Designing a nanobody against a Cyclophyllidea FABP domain

The target was a FABP domain-containing protein from Cyclophyllidea: MEKFLGIWKVESNEDFHKFLNHFGVPSPLARLVASFGSTTEFSRIDENTYEIAISSVKGKTQAAFKLGEEFNEKCSGDTLLKSKITIDNGVMKHFQYGGNDDITTTRTINGELMTVIYNVGDLTCSRIYKRCTK

The starting nanobody, numbered sequentially along its chain: QVQLQESGGGLVQAGGSLRLSCAASGSNFSSYDFGWYRQAPGKQRELVAAIFSTGRAGYANSVKGRFTISRDNAANTVYLQMNSLKPEDTAVYYCNVLNFSLNTRYNNYWGQGTQVTVSS

The predicted pose of the binder on its target:
């Protein structure tokens, strides 16, 4: 978990608009949404409890979690998903259940870059985040 | 259930301005995202502008710098200020509720449209 702590800003994406297309968002809107920045922050609340905070064009969400334990994760509006975050061999997997489709997000770090891979059904797309000092 | 009513269209000369309004009914206006689309005769409907519940806005390249989308949550109304109008802007303009998330299917709610005609 220690390598993931801090603030990460999206630097580039590969086909992230297709992820939105999967959920029925038309391509012009999906491309517009994908053009906005996003920030992910991981922080430690206590010895075994962490927080994920995501800022995007849709606003900010945050949730507390323990590795390997299910937690409620708020999405846009008042919808709550069942989520789980695990780390195995430096690879973070973030599972989200209870929506129309299950989503698996994989995060890996190489230096100051974090590769984020989204999987839903047969679709795979990615974003690259860069560590932000502030 | 959201119902949308567009207004403010009309005939205007090139270089002129119009302000379109979209009155929304139903609950949760402040939590919705809204878009303006347009459709010219014989063409596909295209995104013109979007405004998110956060107040952030985005525009199609063809209208950047000329059009401004805004919202008034107290009045349950979305606006499109159109300046420096061109004949190419002639279309029926539609307001649309954009309700999507990474875990929810996208749902579209459309108004009836308002005609904008820009004469040369």
């Amino acid at each position: 978990m220690e390598k993931f702590l801090g603030i990460w800003k999206v630097e580039s994406n590969e086909d992230f608009h297709k992820f939105l297309n999967h959920f029925g968002v038309p391509s012009p809107l999906a491309r517009l949404v994908a053009s906005f920045g996003s920030t992910t922050e991981f922080s430690r609340i206590d010895e075994n409890t962490y927080e994920i905070a995501i800022s995007s064009v849709k606003g900010k969400t945050q949730a507390a979690f323990k590795l390997g334990e299910e937690f409620n994760e708020k999405c846009s509006g008042d919808t709550l998903l069942k989520s789980k975050i695990t780390i195995d061999n430096g690879v973070m997997k973030h599972f989200q259940y209870g929506g129309n489709d299950d989503i698996t997000t994989t995060r890996t770090i190489n230096g100051e870059l974090m590769t984020v891979i989204y999987n839903v059904g047969d679709l795979t797309c990615s974003r690259i985040y860069k560590r932000c000092t502030k | 259930q959201v119902q949308l009513q567009e207004s403010g269209g009309g005939l205007v000369q090139a270089g002129g301005s119009l302000r379109l309004s979209c009155a929304a009914s139903g609950s949760n206006f402040s939590s919705y995202d809204f878009g303006w689309y347009r459709q010219a005769p014989g063409k596909q409907r295209e995104l013109v502008a979007a405004i998110f519940s956060t107040g952030r806005a985005g525009y199609a390249n063809s209208v950047k710098g000329r059009f401004t989308i805004s919202r008034d949550n107290a009045a349950n109304t979305v606006y499109l200020q159109m300046n420096s109008l061109k004949p190419e802007d002639t279309a029926v303009y539609y307001c649309n509720v954009l309700n999507f998330s990474l875990n929810t299917r996208y749902n579209n709610y459309w108004g009836q449209g308002t005609q904008v005609t820009v004469s040369s």

Every structure and binding outcome here was computed, and none was measured.

Mutant 1 combined D33N and G58S. The binder's Asp33, in CDR1, formed a salt bridge with target Lys58, while its Gly58, in CDR2, grazed target Leu32 and Phe36. The predicted effect on affinity was severely detrimental, and the starting design remained the running best. No reliable pose emerged. Asparagine lacks the charge for a salt bridge, a plausible cause, though the serine may have contributed.

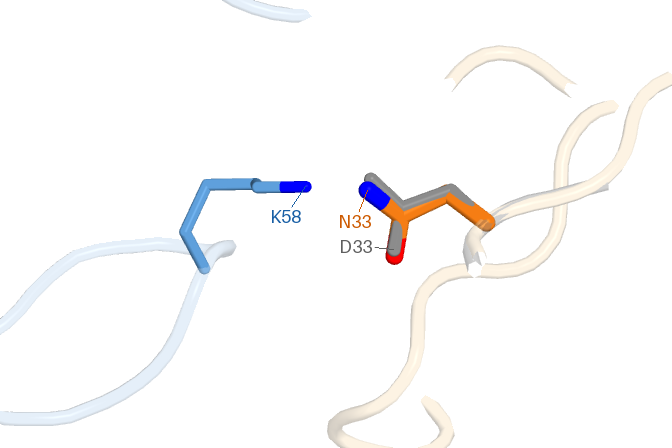
D33N overlaid on the earlier pose beside target Lys58, with the old side chain gray, the new one orange and the target blue. Throughout, dashed lines are the polar contacts of just the one model drawn; the text counts only contacts that most of the models share.

Mutant 2 paired Y59A with R105L. The binder's Tyr59, in CDR2, brushed target Leu32, and its Arg105, in CDR3, lay against target Asn100. Grafting these onto the running best loosened its predicted grip. The complex could not be modelled with confidence. Leucine may have been a poor neighbor for a polar loop residue, but removing the tyrosine ring could also have mattered.

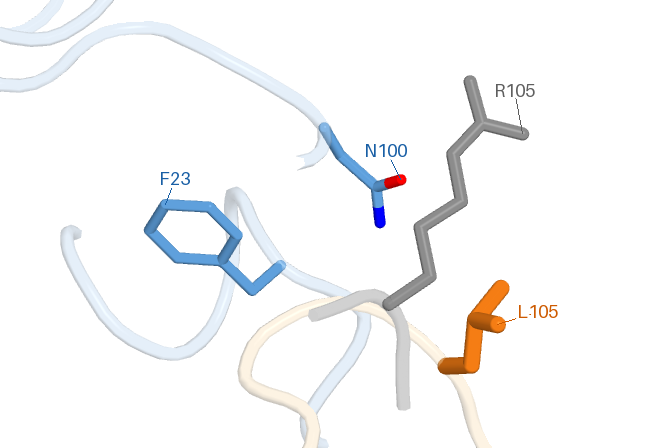
R105L overlaid on the earlier pose, with target Phe23 and Asn100.

Mutant 3 joined F100L to R105L. The binder's Phe100, in CDR3, rested on target Val25, Val33 and Lys58 and made a backbone hydrogen bond to Ser76; Arg105 met target Asn100. Our model estimated that the pair greatly diminished binding. It offered no dependable pose. Both mutants containing R105L had now fared poorly, so the loss could not be pinned on removing the phenylalanine.

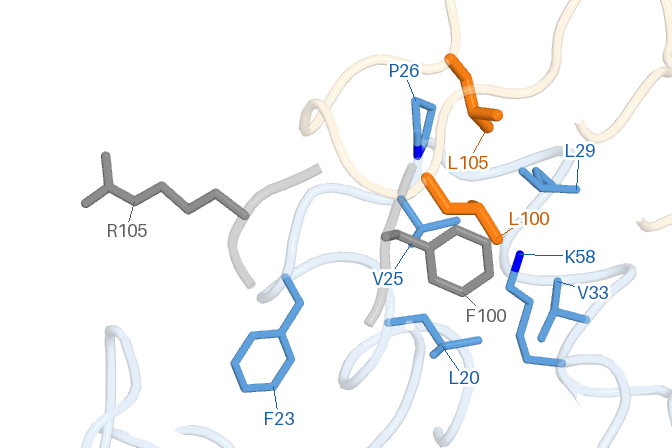
F100L and R105L, with target residues including Phe23, Val25, Val33 and Lys58.

Mutant 4 carried G58T and R105K, at the binder glycine skimming target Leu32 and Phe36 and the arginine beside target Asn100. The thing to know about this pair was that it sharply weakened the predicted interaction. The binder's placement was uncertain. Lysine preserved the positive charge, so I suspected the branched threonine, which might not fit where glycine had.

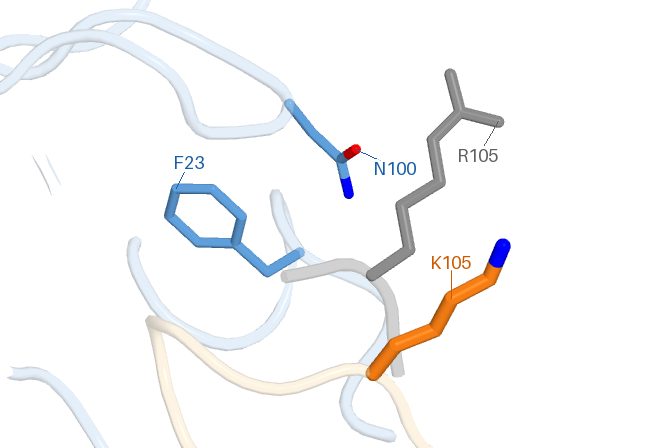
R105K overlaid on the earlier pose, with target Phe23 and Asn100.

Mutant 5 brought together G58L and Y106K. The binder's Gly58 lay at the edge of target Leu32 and Phe36. Its Tyr106, in CDR3, covered target Gly24, Val25, Pro26 and Leu29 and shared a backbone hydrogen bond with Phe23. In the prediction, these replacements rendered the binder far less sticky, with no trustworthy pose. Lysine would be a poor substitute for a ring on that nonpolar patch, and leucine might have crowded position 58.

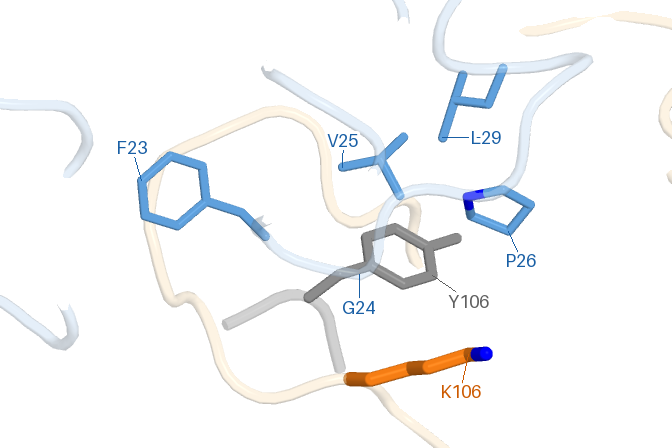
Y106K overlaid on the earlier pose, with target Phe23, Gly24, Val25, Pro26 and Leu29.

Mutant 6 tested F100V with R105K. The binder's Phe100 contacted target Val25, Val33, Lys58 and Ser76, and Arg105 leaned on target Asn100. Carrying both, the binder was predicted to hold about as well as the running best, which stayed in place. Valine kept target Val25 and Val33 and added Leu29, without the Lys58 and Ser76 contacts; lysine only grazed target Phe23 and Asn100. Position 100 apparently did not require a ring, and the tolerance of R105K here cast more suspicion on G58T.

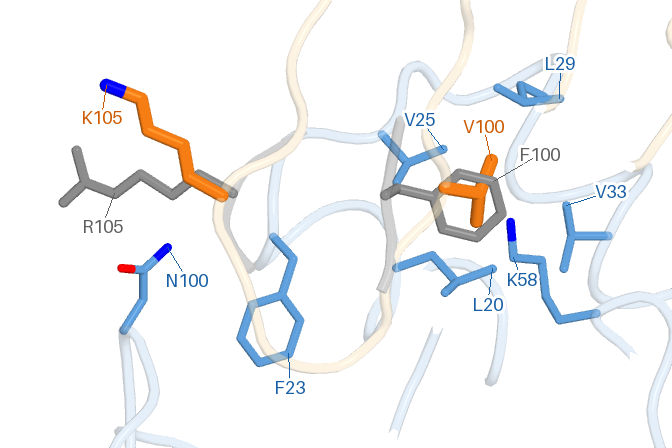
F100V and R105K, with target residues including Val25, Leu29, Val33 and Asn100.

Mutant 7 combined F52Y and S101G. The binder's Phe52, in CDR2, nestled against target Val33, Phe36 and Val57, while Ser101, in CDR3, lightly touched target Phe23 and Ser76. The computed effect on affinity was strongly detrimental. No convincing pose was found. Tyrosine may have pushed a hydroxyl into a greasy site with no hydrogen-bonding partner, although glycine could also have loosened the loop.

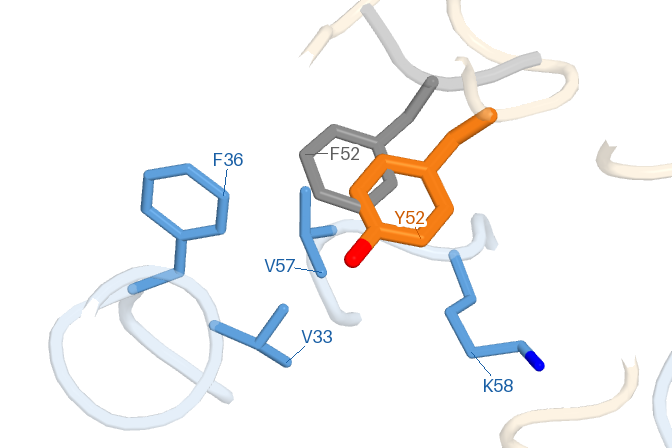
F52Y, with target Val33, Phe36, Val57 and Lys58.

Mutant 8 paired S53Q with G58L, both in CDR2. The binder's Ser53 just reached target Lys58, and its Gly58 just reached target Leu32 and Phe36. Grafting them onto the running best greatly loosened its modelled grip and left the pose unresolved. Serine, threonine and leucine at binder position 58 had all accompanied large losses. That suggested little room for a side chain, though none was tested alone.

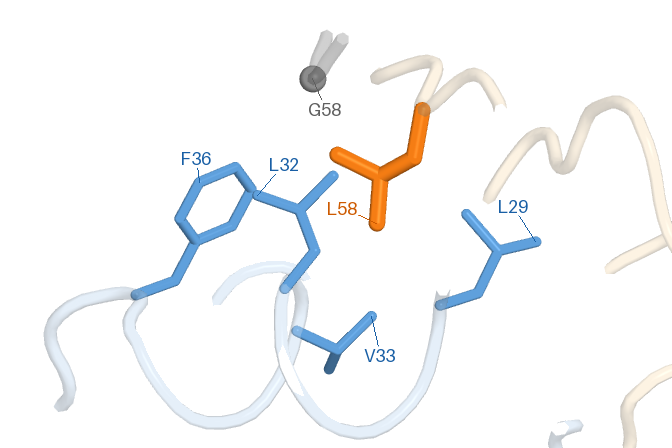
G58L, with target Leu29, Leu32, Val33 and Phe36.

Mutant 9 introduced N103G and T104R in CDR3. The binder's Asn103 pressed against target Cys75 and Leu81 and shared a backbone hydrogen bond with Asn100; Thr104 brushed target Phe23 and Asn100. Our model estimated that the pair boosted binding, and this became the running best. Glycine kept the backbone bond, and arginine lay against target Thr79. The binder's Ser101 also gained a hydrogen bond to target Thr79, and its Leu102 reached target Ile103. The loop seemed to have settled better against the strands, through either replacement or both.

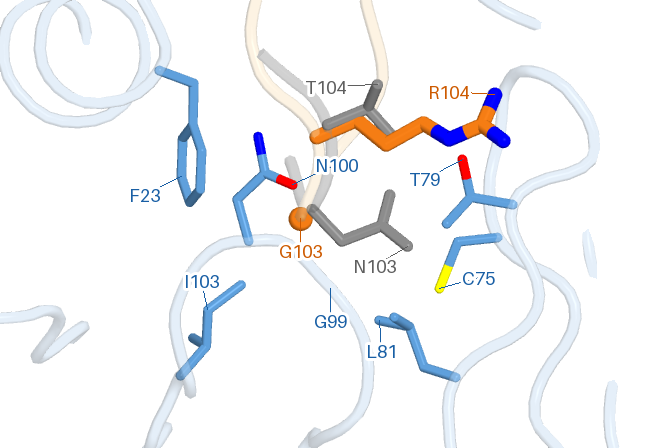
N103G and T104R, with target residues including Cys75, Thr79, Leu81 and Asn100.

Mutant 10 added R56I and L102H. The binder's Arg56, in CDR2, rested on target Phe36 and Val57, and Leu102, in CDR3, on target Phe19 and Ile103. The thing to know here was that the predicted interaction strengthened, so both were carried forward. Isoleucine kept the same nonpolar partners without bringing a charge. Histidine retained target Phe19 and Ile103, added Cys75 and hydrogen-bonded to Gln96, while its backbone bonded to Ser76 and Thr79. Elsewhere, binder Thr54 gained contact with target Val57, and Arg105 a backbone bond to target Asn100. A ring that both packs and hydrogen-bonds plausibly suited this partly polar site, though the credit could not be divided.

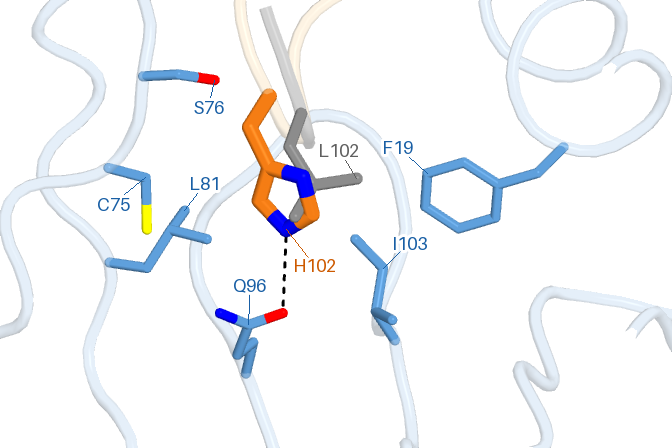
L102H, with target Phe19, Cys75, Ser76, Leu81, Gln96 and Ile103.

Mutant 11 carried D33S and R105L. The binder's Asp33 held the salt bridge to target Lys58, and Arg105 met target Asn100 through packing and a backbone hydrogen bond. In the calculation, the pair rendered the binder much less sticky. No pose was credible. Both neutral replacements of Asp33 had coincided with large losses, consistent with a need for the salt bridge, but R105L was already suspect.

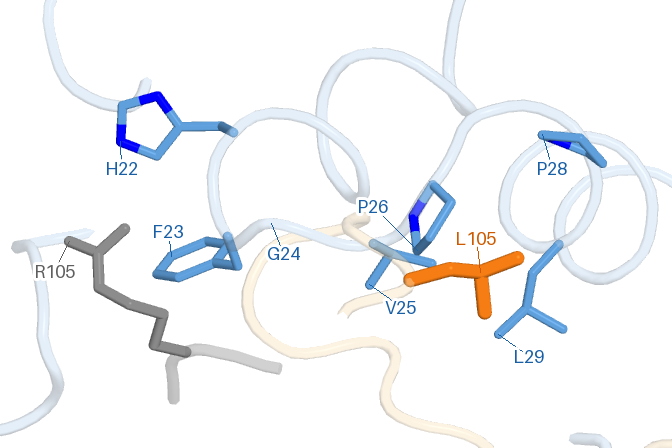
R105L overlaid on the earlier pose, with target residues including His22, Phe23, Gly24 and Val25.

Mutant 12 combined N99S and S101G in CDR3. The binder's Asn99 had no lasting target contact, and Ser101 now sat against target Gly77. Carrying these, the binder was predicted to be stronger, and it became the running best. Ser99 likewise made no stable contact, and Gly101 only skimmed target Ser76, Gly77 and Thr79. However, binder His102 gained another backbone bond to target Ser76, and Arg104 traded its packing against target Thr79 for a hydrogen bond to the Gly77 backbone. Smaller residues may have let the loop adjust. The result also pointed to F52Y in mutant 7, although the surrounding loop had since changed.

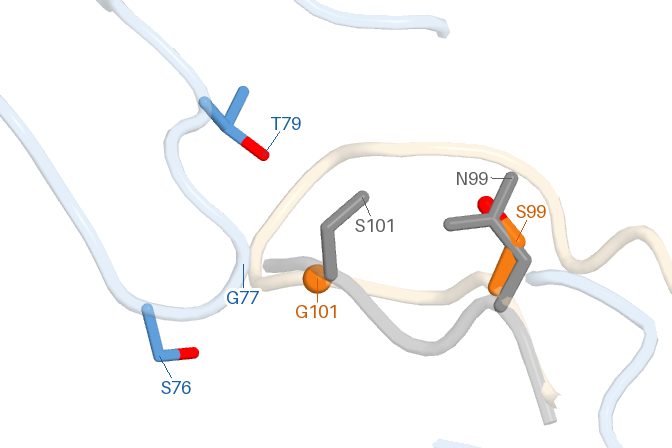
S101G and N99S, with target Ser76, Gly77 and Thr79.

Mutant 13 paired S53A with Y106K. The binder's Ser53 grazed target Lys58, while Tyr106 bonded to the target Phe23 backbone and covered Gly24, Val25, Pro26 and Leu29. The expected effect on affinity was heavily detrimental, and no pose could be trusted. Y106K had now fared badly with two different partners, which made the exchange of a ring for a flexible, charged chain the likelier cause.

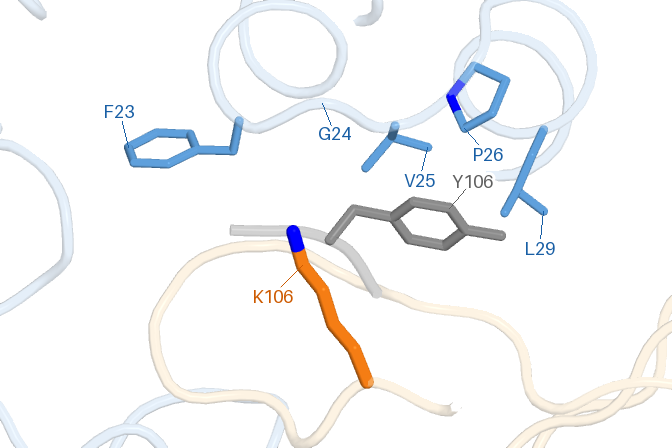
Y106K overlaid on the earlier pose, with target Phe23, Gly24, Val25, Pro26 and Leu29.

Mutant 14 joined F52Y to G103A. The binder's Phe52 lay on target Val33 and Val57, and Gly103 shared a backbone hydrogen bond with target Asn100. Grafting these onto the running best drastically loosened its predicted grip. The binder found no settled position. The tyrosine hydroxyl was again a reasonable suspect, though alanine might also have disturbed a turn that glycine allowed.

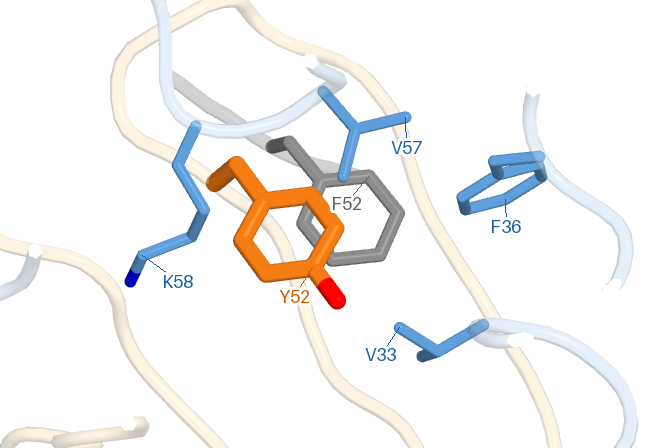
F52Y, with target Val33, Phe36, Val57 and Lys58.

Mutant 15 tested Y59I and R105E. The binder's Tyr59 brushed target Leu32, and Arg105 rested on and hydrogen-bonded to target Asn100. Our model estimated that the pair greatly diminished binding. The pose shifted: isoleucine still grazed target Leu32, but glutamate held no stable contact. Binder His102 lost target Phe19 and Cys75, and Phe100 gained target Leu29 while losing a backbone bond to Lys58. Reversing the charge may have displaced CDR3, which fitted a pattern in which lysine was the only replacement tolerated at position 105.

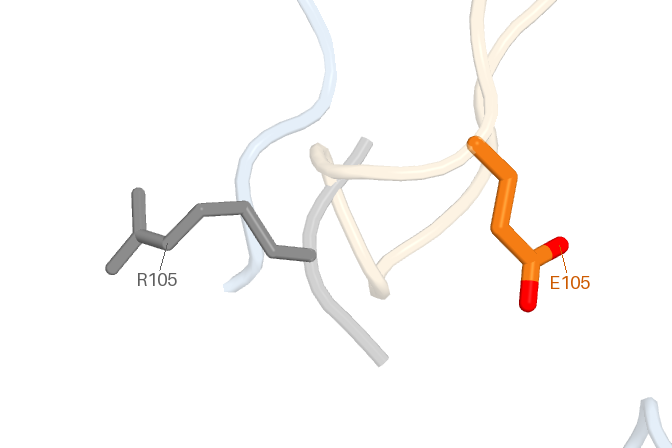
R105E, with the old binder laid onto the new pose and no target residue near enough to draw.

Mutant 16 introduced L98F and Y106F in CDR3. The binder's Leu98 touched target Leu29, and Tyr106 spanned target Gly24, Val25, Pro26 and Leu29, with its backbone bonded to Phe23. The thing to know about this pair was that it strengthened the modelled interaction, making it the running best. Both phenylalanines kept their predecessors' contacts, and binder Phe100 lost a backbone bond to target Lys58, so the contacts did not explain the gain. More nonpolar surface around target Leu29 was one possibility.

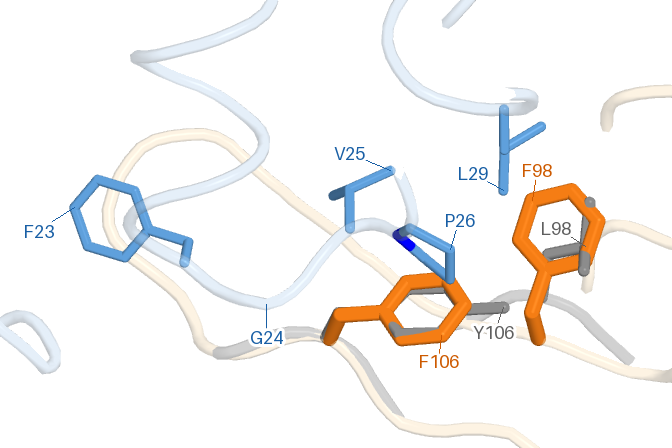
Y106F and L98F, with target Phe23, Gly24, Val25, Pro26 and Leu29.

Mutant 17 combined F52G and Y59F. The binder's Phe52 fitted against target Val33, Phe36 and Val57, and Tyr59 skimmed target Leu32. As modelled, the replacements rendered the binder far less sticky. Glycine scarcely reached target Val57, while Phe59 still skimmed target Leu32. Binder His102 lost its backbone bonds to target Ser76, and Thr54 slid from target Lys58 to Gly59; Phe100 picked up target Leu20 and a backbone bond to Lys58. Removing the ring at position 52 probably left a hydrophobic gap that these adjustments could not offset.

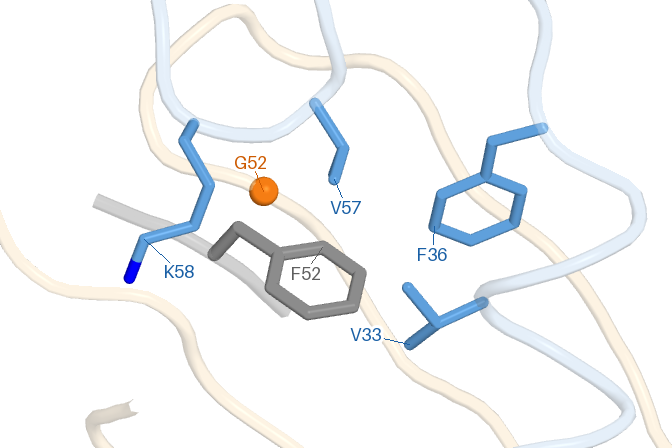
F52G, with target Val33, Phe36, Val57 and Lys58.

The overall best was mutant 16, which had accumulated R56I, L98F, N99S, S101G, L102H, N103G, T104R and Y106F. It had a confidently modelled interface and was predicted to bind far better than the starting design.

Its sequence was: QVQLQESGGGLVQAGGSLRLSCAASGSNFSSYDFGWYRQAPGKQRELVAAIFSTGIAGYANSVKGRFTISRDNAANTVYLQMNSLKPEDTAVYYCNVFSFGHGRRFNNYWGQGTQVTVSS

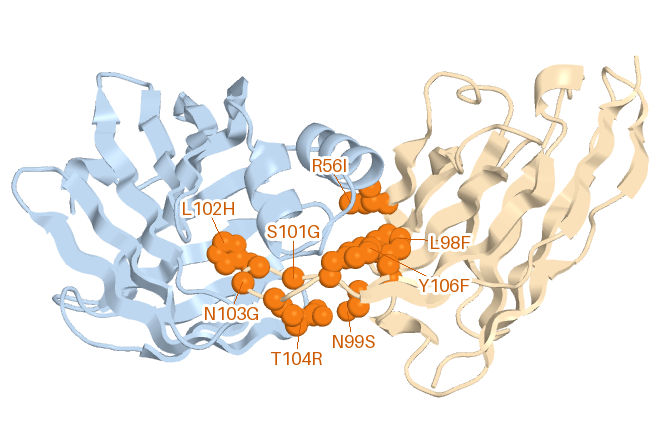
The final complex, with the target pale blue, the binder pale orange and side chains that differ from the start as orange spheres.

So what did this target want? The predictions favored nonpolar side chains over its helices and neighboring loops. The binder's Phe52 and Ile56 met target Phe36 and Val57, framework Leu47 met target Pro28, Leu29 and Leu32, and Phe98 and Phe106 converged on target Leu29. Binder position 100 covered target Val25 and Val33 with either phenylalanine or valine.

Around that core, they favored specific polar partners: binder Asp33 for target Lys58, Thr54 for the target Val57 backbone, and His102 to pack near target Phe19 while bonding to Gln96. Glycines at binder positions 101 and 103, arginine at 104 and a positive residue at 105 accompanied backbone hydrogen bonds to target Ser76, Gly77, Thr79 and Asn100.

On the binder, the predictions argued against neutralizing Asp33, putting tyrosine or glycine at 52, enlarging Gly58, using leucine or glutamate at 105, and using lysine at 106. Because every replacement came with a partner, each of these single-position preferences remained an inference.